# Designing a minibinder for ribosomal protein uL11

The target is large ribosomal subunit protein uL11 from Euteleostomi.

Target sequence: MASHRNKTTARPRCTGGEVGATSSLAPKIGPLGLSPKKVGDDIAKATGDWKGLRITVKLTIQNRQAAIEVVPSASALIIKALKEPPRDRKKVKNIKHSGSVPFDEIVNIARIMRPRSIARELSGTIKEILGTAQSVGCTIDGRLPHDVIDDINSGKVECPSVSTG

Starting binder: GLEEFEELIEALDSASGAEKEKIFEDFIRAMRRQDRRLRRKARVLRRLVEQGRDEAAERLLESIIDMKDDLEEAESDFVEKFRQ

Predicted starting complex, target first:
Amino acid sequence: MASHRNKTTARPRCTGGEVGATSSLAPKIGPLGLSPKKVGDDIAKATGDWKGLRITVKLTIQNRQAAIEVVPSASALIIKALKEPPRDRKKVKNIKHSGSVPFDEIVNIARIMRPRSIARELSGTIKEILGTAQSVGCTIDGRLPHDVIDDINSGKVECPSVSTG
Amino acid sequence: GLEEFEELIEALDSASGAEKEKIFEDFIRAMRRQDRRLRRKARVLRRLVEQGRDEAAERLLESIIDMKDDLEEAESDFVEKFRQ
């Protein structure tokens, strides 16, 4: 049922490049009158650059058509930035502490995530991204994300407060 | 797991003033509970990696990522509705 004059959004989560993430897809689009199979195929095509990573896609449904936008998660953005994707290293054997993400990249990820963040300021969103980095086990310029968070709180690391580009 | 977040998001539809503020605070508390769970899992992940237990570490990392993504989706949904 369209709630905004025939415009409805849904945000199913899927694995990039894979068809038929139907457990999360069908409940969100079935009631909207779209074919889960066709939408699943379209999502797989649109998410090819994210192969193997769990991501959210934004479906904008209007006029019985679905526009697909990839909404990468913070974890997916961090893992992609590590430059240690699922590759010939096999599974995820070496994603523990082997990679480091530059702080500037953490800020870039925070800007991407900013509209979806409950934090009042960009610095709060940056700390959320650092928390995700801590959870996935990477470092920031060789430092533990926890230590970077502490330095932000104490003022040793200055965060952008205004997004001027 | 996510039922609590979904209930809070739905409660925003009929909330105003003080009710909205209480729902916001309840959402923050729920997120903090899950953040504590994630921090514990991250410590376990680090230990598994240090011990060379790669298959267990892989499974835990996948669980952490799924949980993190679920929380991000809930956060995004809440923010979108709260600001309407």

All structures and outcomes here are computed predictions, untested by experiment.

## Step 1

Problem: What happens with tyrosine in place of Lys68 and arginine in place of Glu80, both in the binder's third helix?

Solution: The pair is predicted to be severely damaging, leaving no reliable binding pose. Lys68 hydrogen-bonds to the target's Thr132, where a rigid ring may fit poorly. Glu80 has no steady contact, but its charge reversal could also contribute.

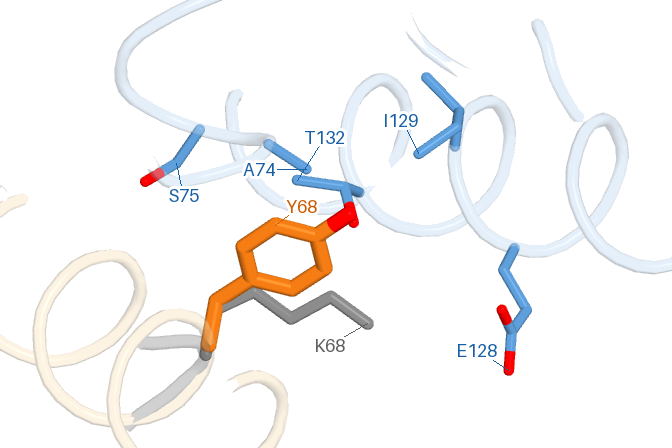
Tyrosine at binder position 68, overlaid on the parent's pose near target Thr132, with the old side chain gray, the new orange and target residues blue. These views use one predicted model apiece and draw its polar contacts as dashes; the discussion ignores those that don't recur across predictions.

## Step 2

Problem: How does the binder fare with valine in place of Leu38, in helix two, and aspartate in place of Glu80?

Solution: Heavy damage is predicted, again without a trustworthy pose. Leu38 only grazes the target's Ser135, so contacts explain little. Both replacements favor helices less, which may matter.

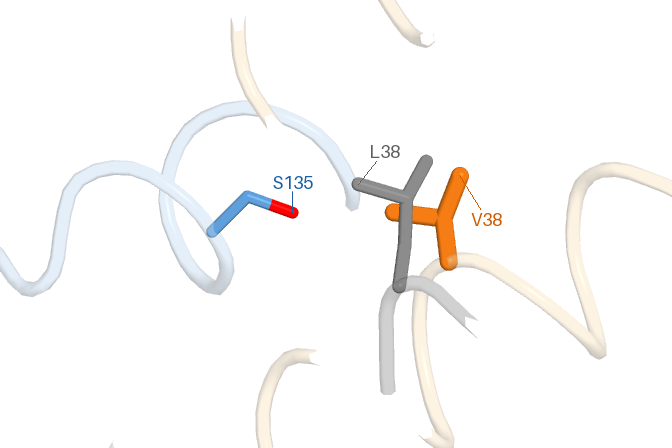
Valine at binder position 38, with target Ser135.

## Step 3

Problem: What about glycine in place of loop residue Ser14 and arginine in place of Leu45, in helix two?

Solution: These swaps are predicted to be advantageous, and this design becomes the parent. Position 14 makes no steady contact either way. Leu45 brushes the target's Ser135 and Val136, while arginine brushes Lys96, His97 and Val136. Such faint contacts leave the gain unexplained.

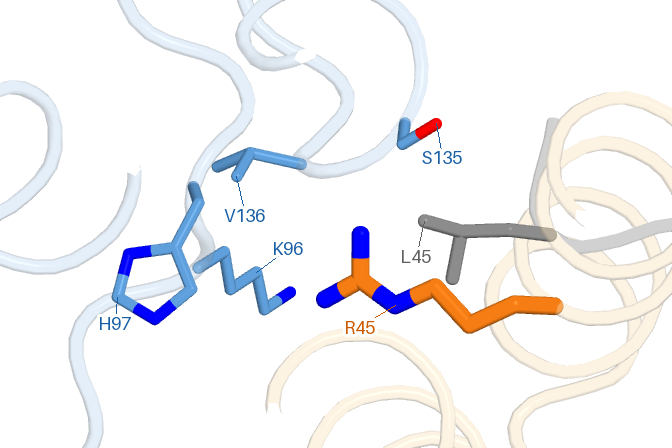
Arginine at binder position 45, with target Lys96, His97, Ser135 and Val136.

## Step 4

Problem: What follows from glutamate in place of Asp70 and leucine in place of Phe78, in helix three?

Solution: The pair is predicted to be tolerated, without gain, so the parent stays. Position 70 loses its salt bridge to the target's Arg13, but binder Asp69 forms one, perhaps compensating. The smaller leucine and binder Phe27 both lose packing against the target's Ile118.

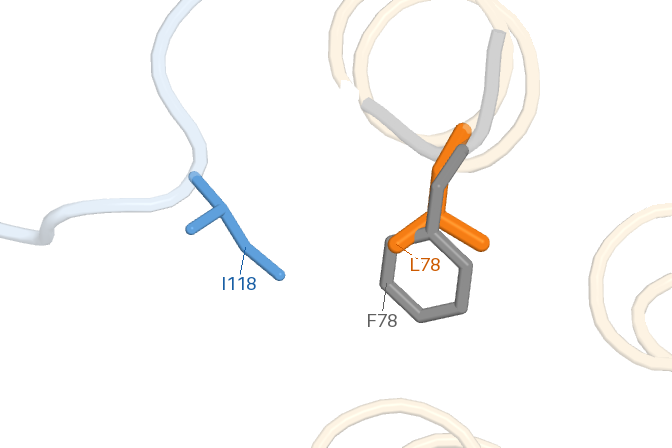
Leucine at binder position 78, with target Ile118.

## Step 5

Problem: How does helix three respond to arginine in place of Glu58 and phenylalanine in place of Glu75?

Solution: The prediction is strongly damaging. Position 58 loses only a faint touch on the target's Asn94. Phenylalanine still packs against the target's Ile118 but cannot make Glu75's hydrogen bond to that residue's backbone. The pose shifts, and binder Phe24, Phe27 and Phe78 lose their hold on Ile118.

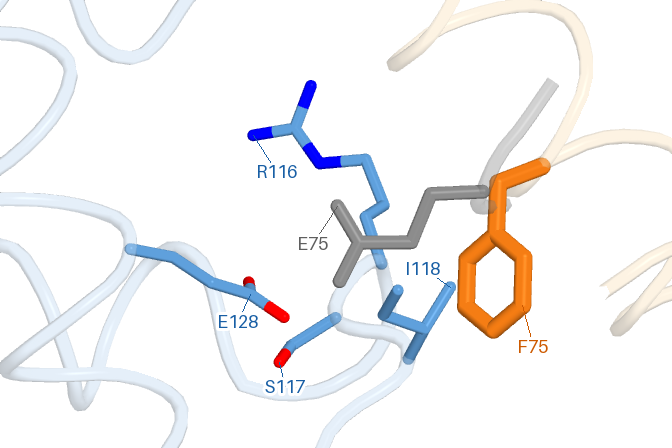
Phenylalanine at binder position 75, with target Arg116, Ser117, Ile118 and Glu128.

## Step 6

Problem: What comes of isoleucine in place of Phe27, in helix two, and methionine in place of Leu61, in helix three?

Solution: Together they are predicted to be damaging. Isoleucine keeps the contact with the target's Ile118, but methionine loses Leu61's packing against target His97 and Val136. Branched leucine may suit that spot better than a flexible chain.

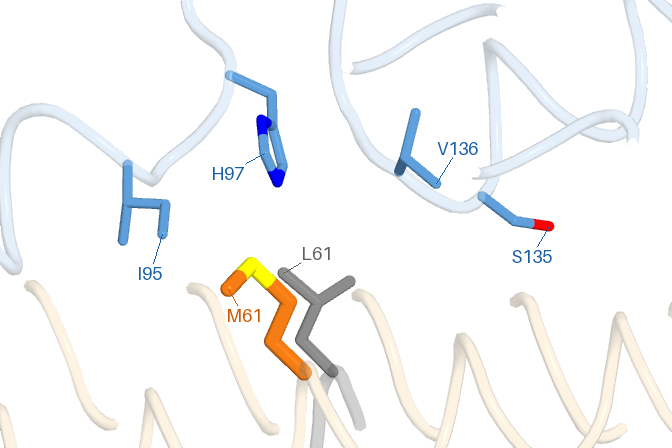
Methionine at binder position 61, with target Ile95, His97, Ser135 and Val136.

## Step 7

Problem: What is the effect of glutamine in place of Asp66 and asparagine in place of Ser76, in helix three?

Solution: Both together are predicted to be tolerated, and the parent is unchanged. Asparagine rests against the target's Arg116 as serine does. Neutral glutamine gives up the salt bridge to the target's Arg54, suggesting that bridge is dispensable.

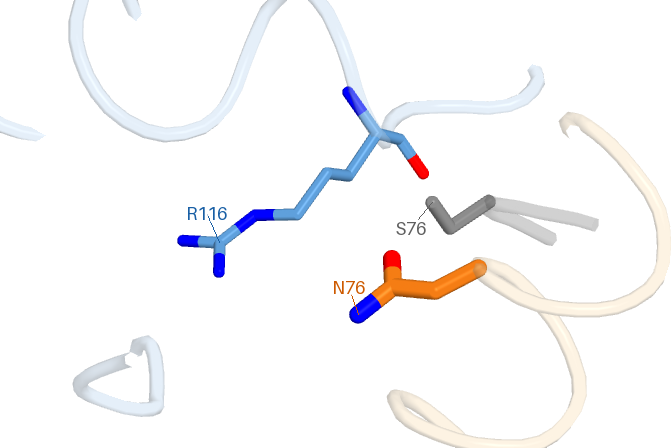
Asparagine at binder position 76, with target Arg116.

## Step 8

Problem: What happens in helix three with aspartate in place of Glu72 and glutamine in place of Glu75?

Solution: The predicted effect is neutral, so neither is kept. Shorter aspartate loses packing against the target's Ser73, Ala74 and Met113 but retains the hydrogen bond to Ala74's backbone. Glutamine keeps the bond to the target's Ile118 backbone while removing a negative charge near target Glu128. Preserving both bonds may be what counts.

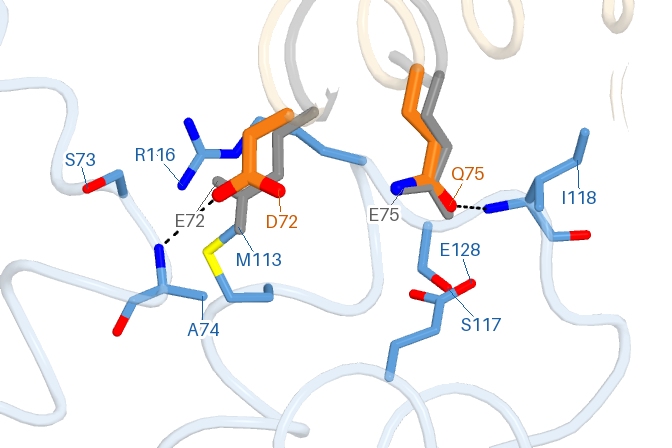
Aspartate at binder position 72 and glutamine at 75, with target residues including Ala74, Ile118 and Glu128.

## Step 9

Problem: How about glutamate in place of Asp66 and asparagine in place of Lys68?

Solution: This combination is predicted to be advantageous and becomes the parent. The longer glutamate packs against the target's Arg13 and forms a salt bridge there, replacing the one to Arg54. Asparagine only skims target Thr132 and Ser135, where lysine packs. Binder Glu73 gains a hydrogen bond to target Thr56. Better engagement around Arg13 may explain the gain, though neither swap is tested alone.

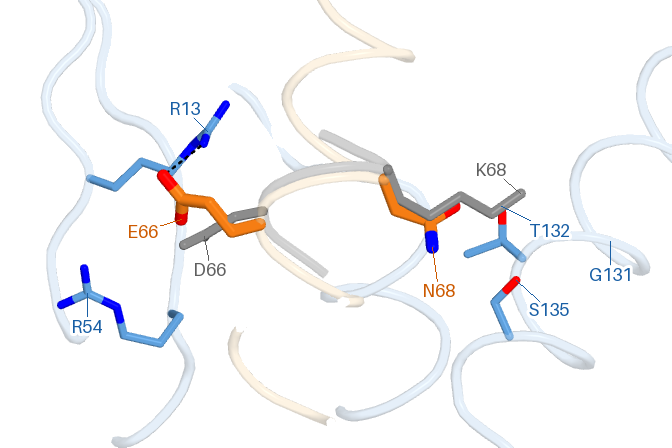
Glutamate at binder position 66 and asparagine at 68, with target Arg13, Arg54, Gly131, Thr132 and Ser135.

## Step 10

Problem: What results from lysine in place of Glu73 and proline in place of Phe78, in helix three?

Solution: Severe damage is predicted, with no dependable pose. Glu73 pairs with the target's Arg13, which would probably repel lysine. Proline removes the ring that packs on target Ile118 and tends to break helices. Either could be responsible.

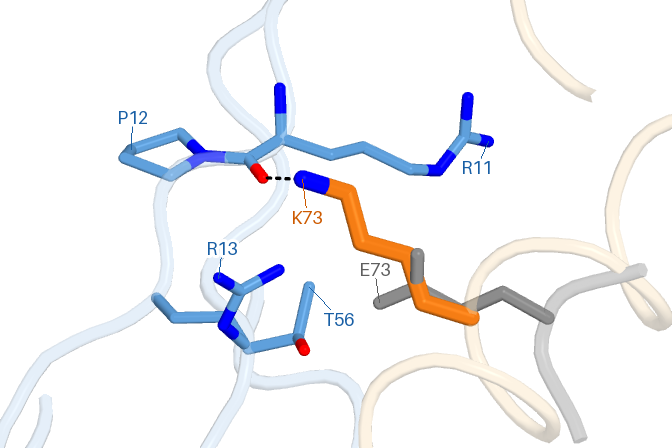
Lysine at binder position 73, with target Arg11, Pro12, Arg13 and Thr56.

## Step 11

Problem: How does helix three take tryptophan in place of Asn68 and tyrosine in place of Asp77?

Solution: The swaps are predicted to be highly damaging. Tryptophan packs against the target's Gly131 and Thr132, but binder Leu61 and Ile64 lose their packing on target Val136 and Ser135, as though the ring wedges the surfaces apart. Tyrosine also forfeits Asp77's salt bridge to target Arg11.

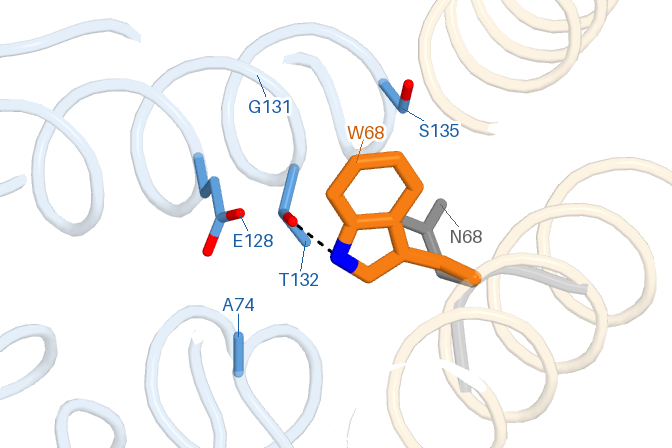
Tryptophan at binder position 68, with target residues including Gly131, Thr132 and Ser135.

## Step 12

Problem: What about glycine in place of both Glu73 and Asp77?

Solution: This is predicted to be damaging. Salt bridges to the target's Arg13 and Arg11 vanish, along with the hydrogen bond to Thr56. Binder Asp69 picks up Arg13, apparently not enough to compensate, and glycines may also loosen the helix.

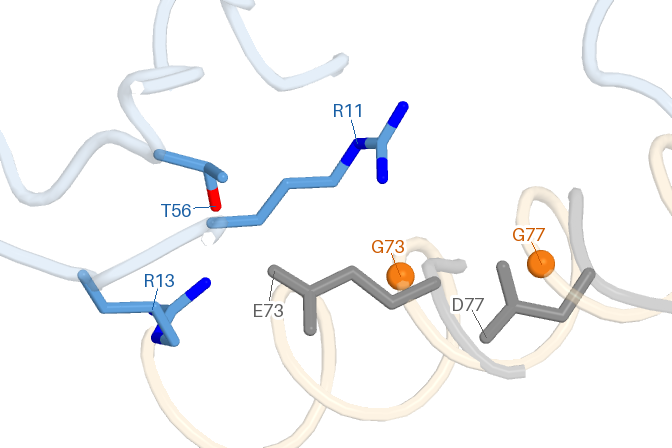
Glycines at binder positions 73 and 77, with target Arg11, Arg13 and Thr56.

## Step 13

Problem: What follows from tryptophan in place of Asp69 and isoleucine in place of Arg83, in helix three?

Solution: The predicted outcome is very damaging. Isoleucine removes a positive charge near the target's Arg114, but tryptophan loses Asp69's hydrogen bonds to target Ser73 and Ser75, which probably need a small polar partner. The binder shifts, losing its bridge to target Arg11 and some packing on Ile118.

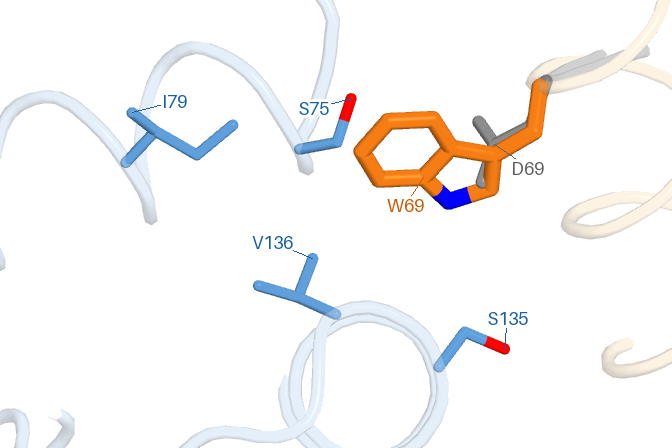
Tryptophan at binder position 69, with the parent overlaid on the new pose near target Ser75, Ile79, Ser135 and Val136.

## Step 14

Problem: What is the effect of glycine in place of Leu38 and glutamine in place of Val79, in helix three?

Solution: The pair is predicted to be damaging. Position 38 still grazes the target's Ser135, and glutamine keeps the packing on Ile118 while adding a hydrogen bond to Ser117's backbone. However, binder Glu66 and Asp70 lose their bridges to target Arg13 as Asp69 gains one, a rearrangement that may outweigh the new bond.

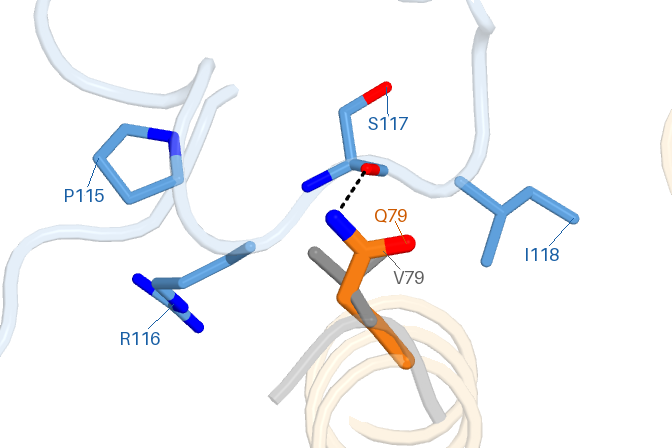
Glutamine at binder position 79, with target Pro115, Arg116, Ser117 and Ile118.

## Step 15

Problem: How does helix three fare with leucine in place of Ile65 and aspartate in place of Asn68?

Solution: These swaps are predicted to be damaging. Leucine trades faint contacts with the target's Ser75 and Ile79 for packing on Ser135 and Val136, and aspartate hydrogen-bonds to Thr132. Yet binder Glu66 loses its bridge to target Arg13, and binder Glu73 its bond to target Thr56, possibly a greater cost.

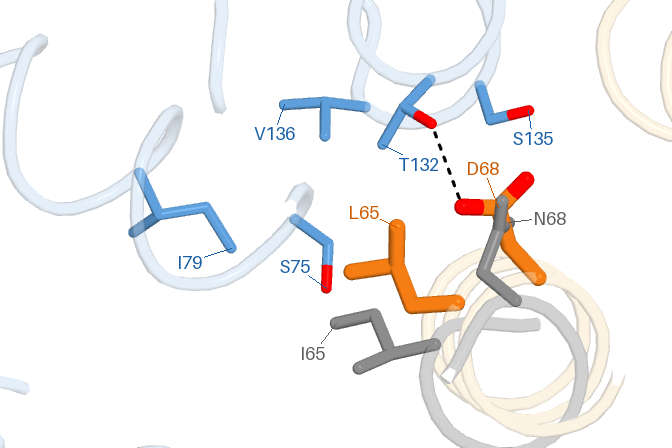
Leucine at binder position 65 and aspartate at 68, with target Ser75, Ile79, Thr132, Ser135 and Val136.

## What the predictions favor

The best design comes from step 9, carries Gly14, Arg45, Glu66 and Asn68, and is predicted to be far better than the start.

Final binder: GLEEFEELIEALDGASGAEKEKIFEDFIRAMRRQDRRLRRKARVRRRLVEQGRDEAAERLLESIIEMNDDLEEAESDFVEKFRQ

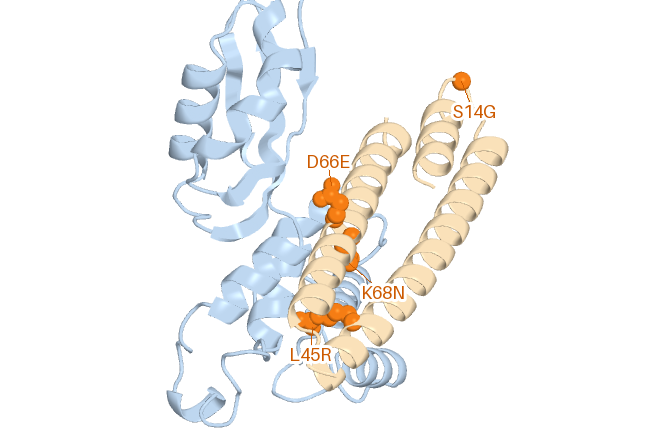
The final complex, with the target pale blue, the binder pale orange and changed side chains as orange spheres.

The predictions favor an acidic face on helix three, with Glu66, Asp70 and Glu73 meeting the target's Arg13, and Asp77 meeting its Arg11. Binder positions 69, 72 and 75 suit polar side chains that hydrogen-bond to the target's Ser73 and Ser75, its Ala74 backbone and its Ile118 backbone, respectively.

Hydrophobic binder residues Phe24, Phe27, Ile28, Phe78 and Val79 surround the target's Ile118, while Ala42, Leu61 and Ile64 cover its Ser135 and Val136. At binder position 68, small, neutral asparagine appears suitable.

Because the swaps come in pairs, individual blame is uncertain. Still, the predictions argue against aromatic rings at binder positions 68, 69, 75 and 77, a positive charge at 73, and proline or glycine within the helices.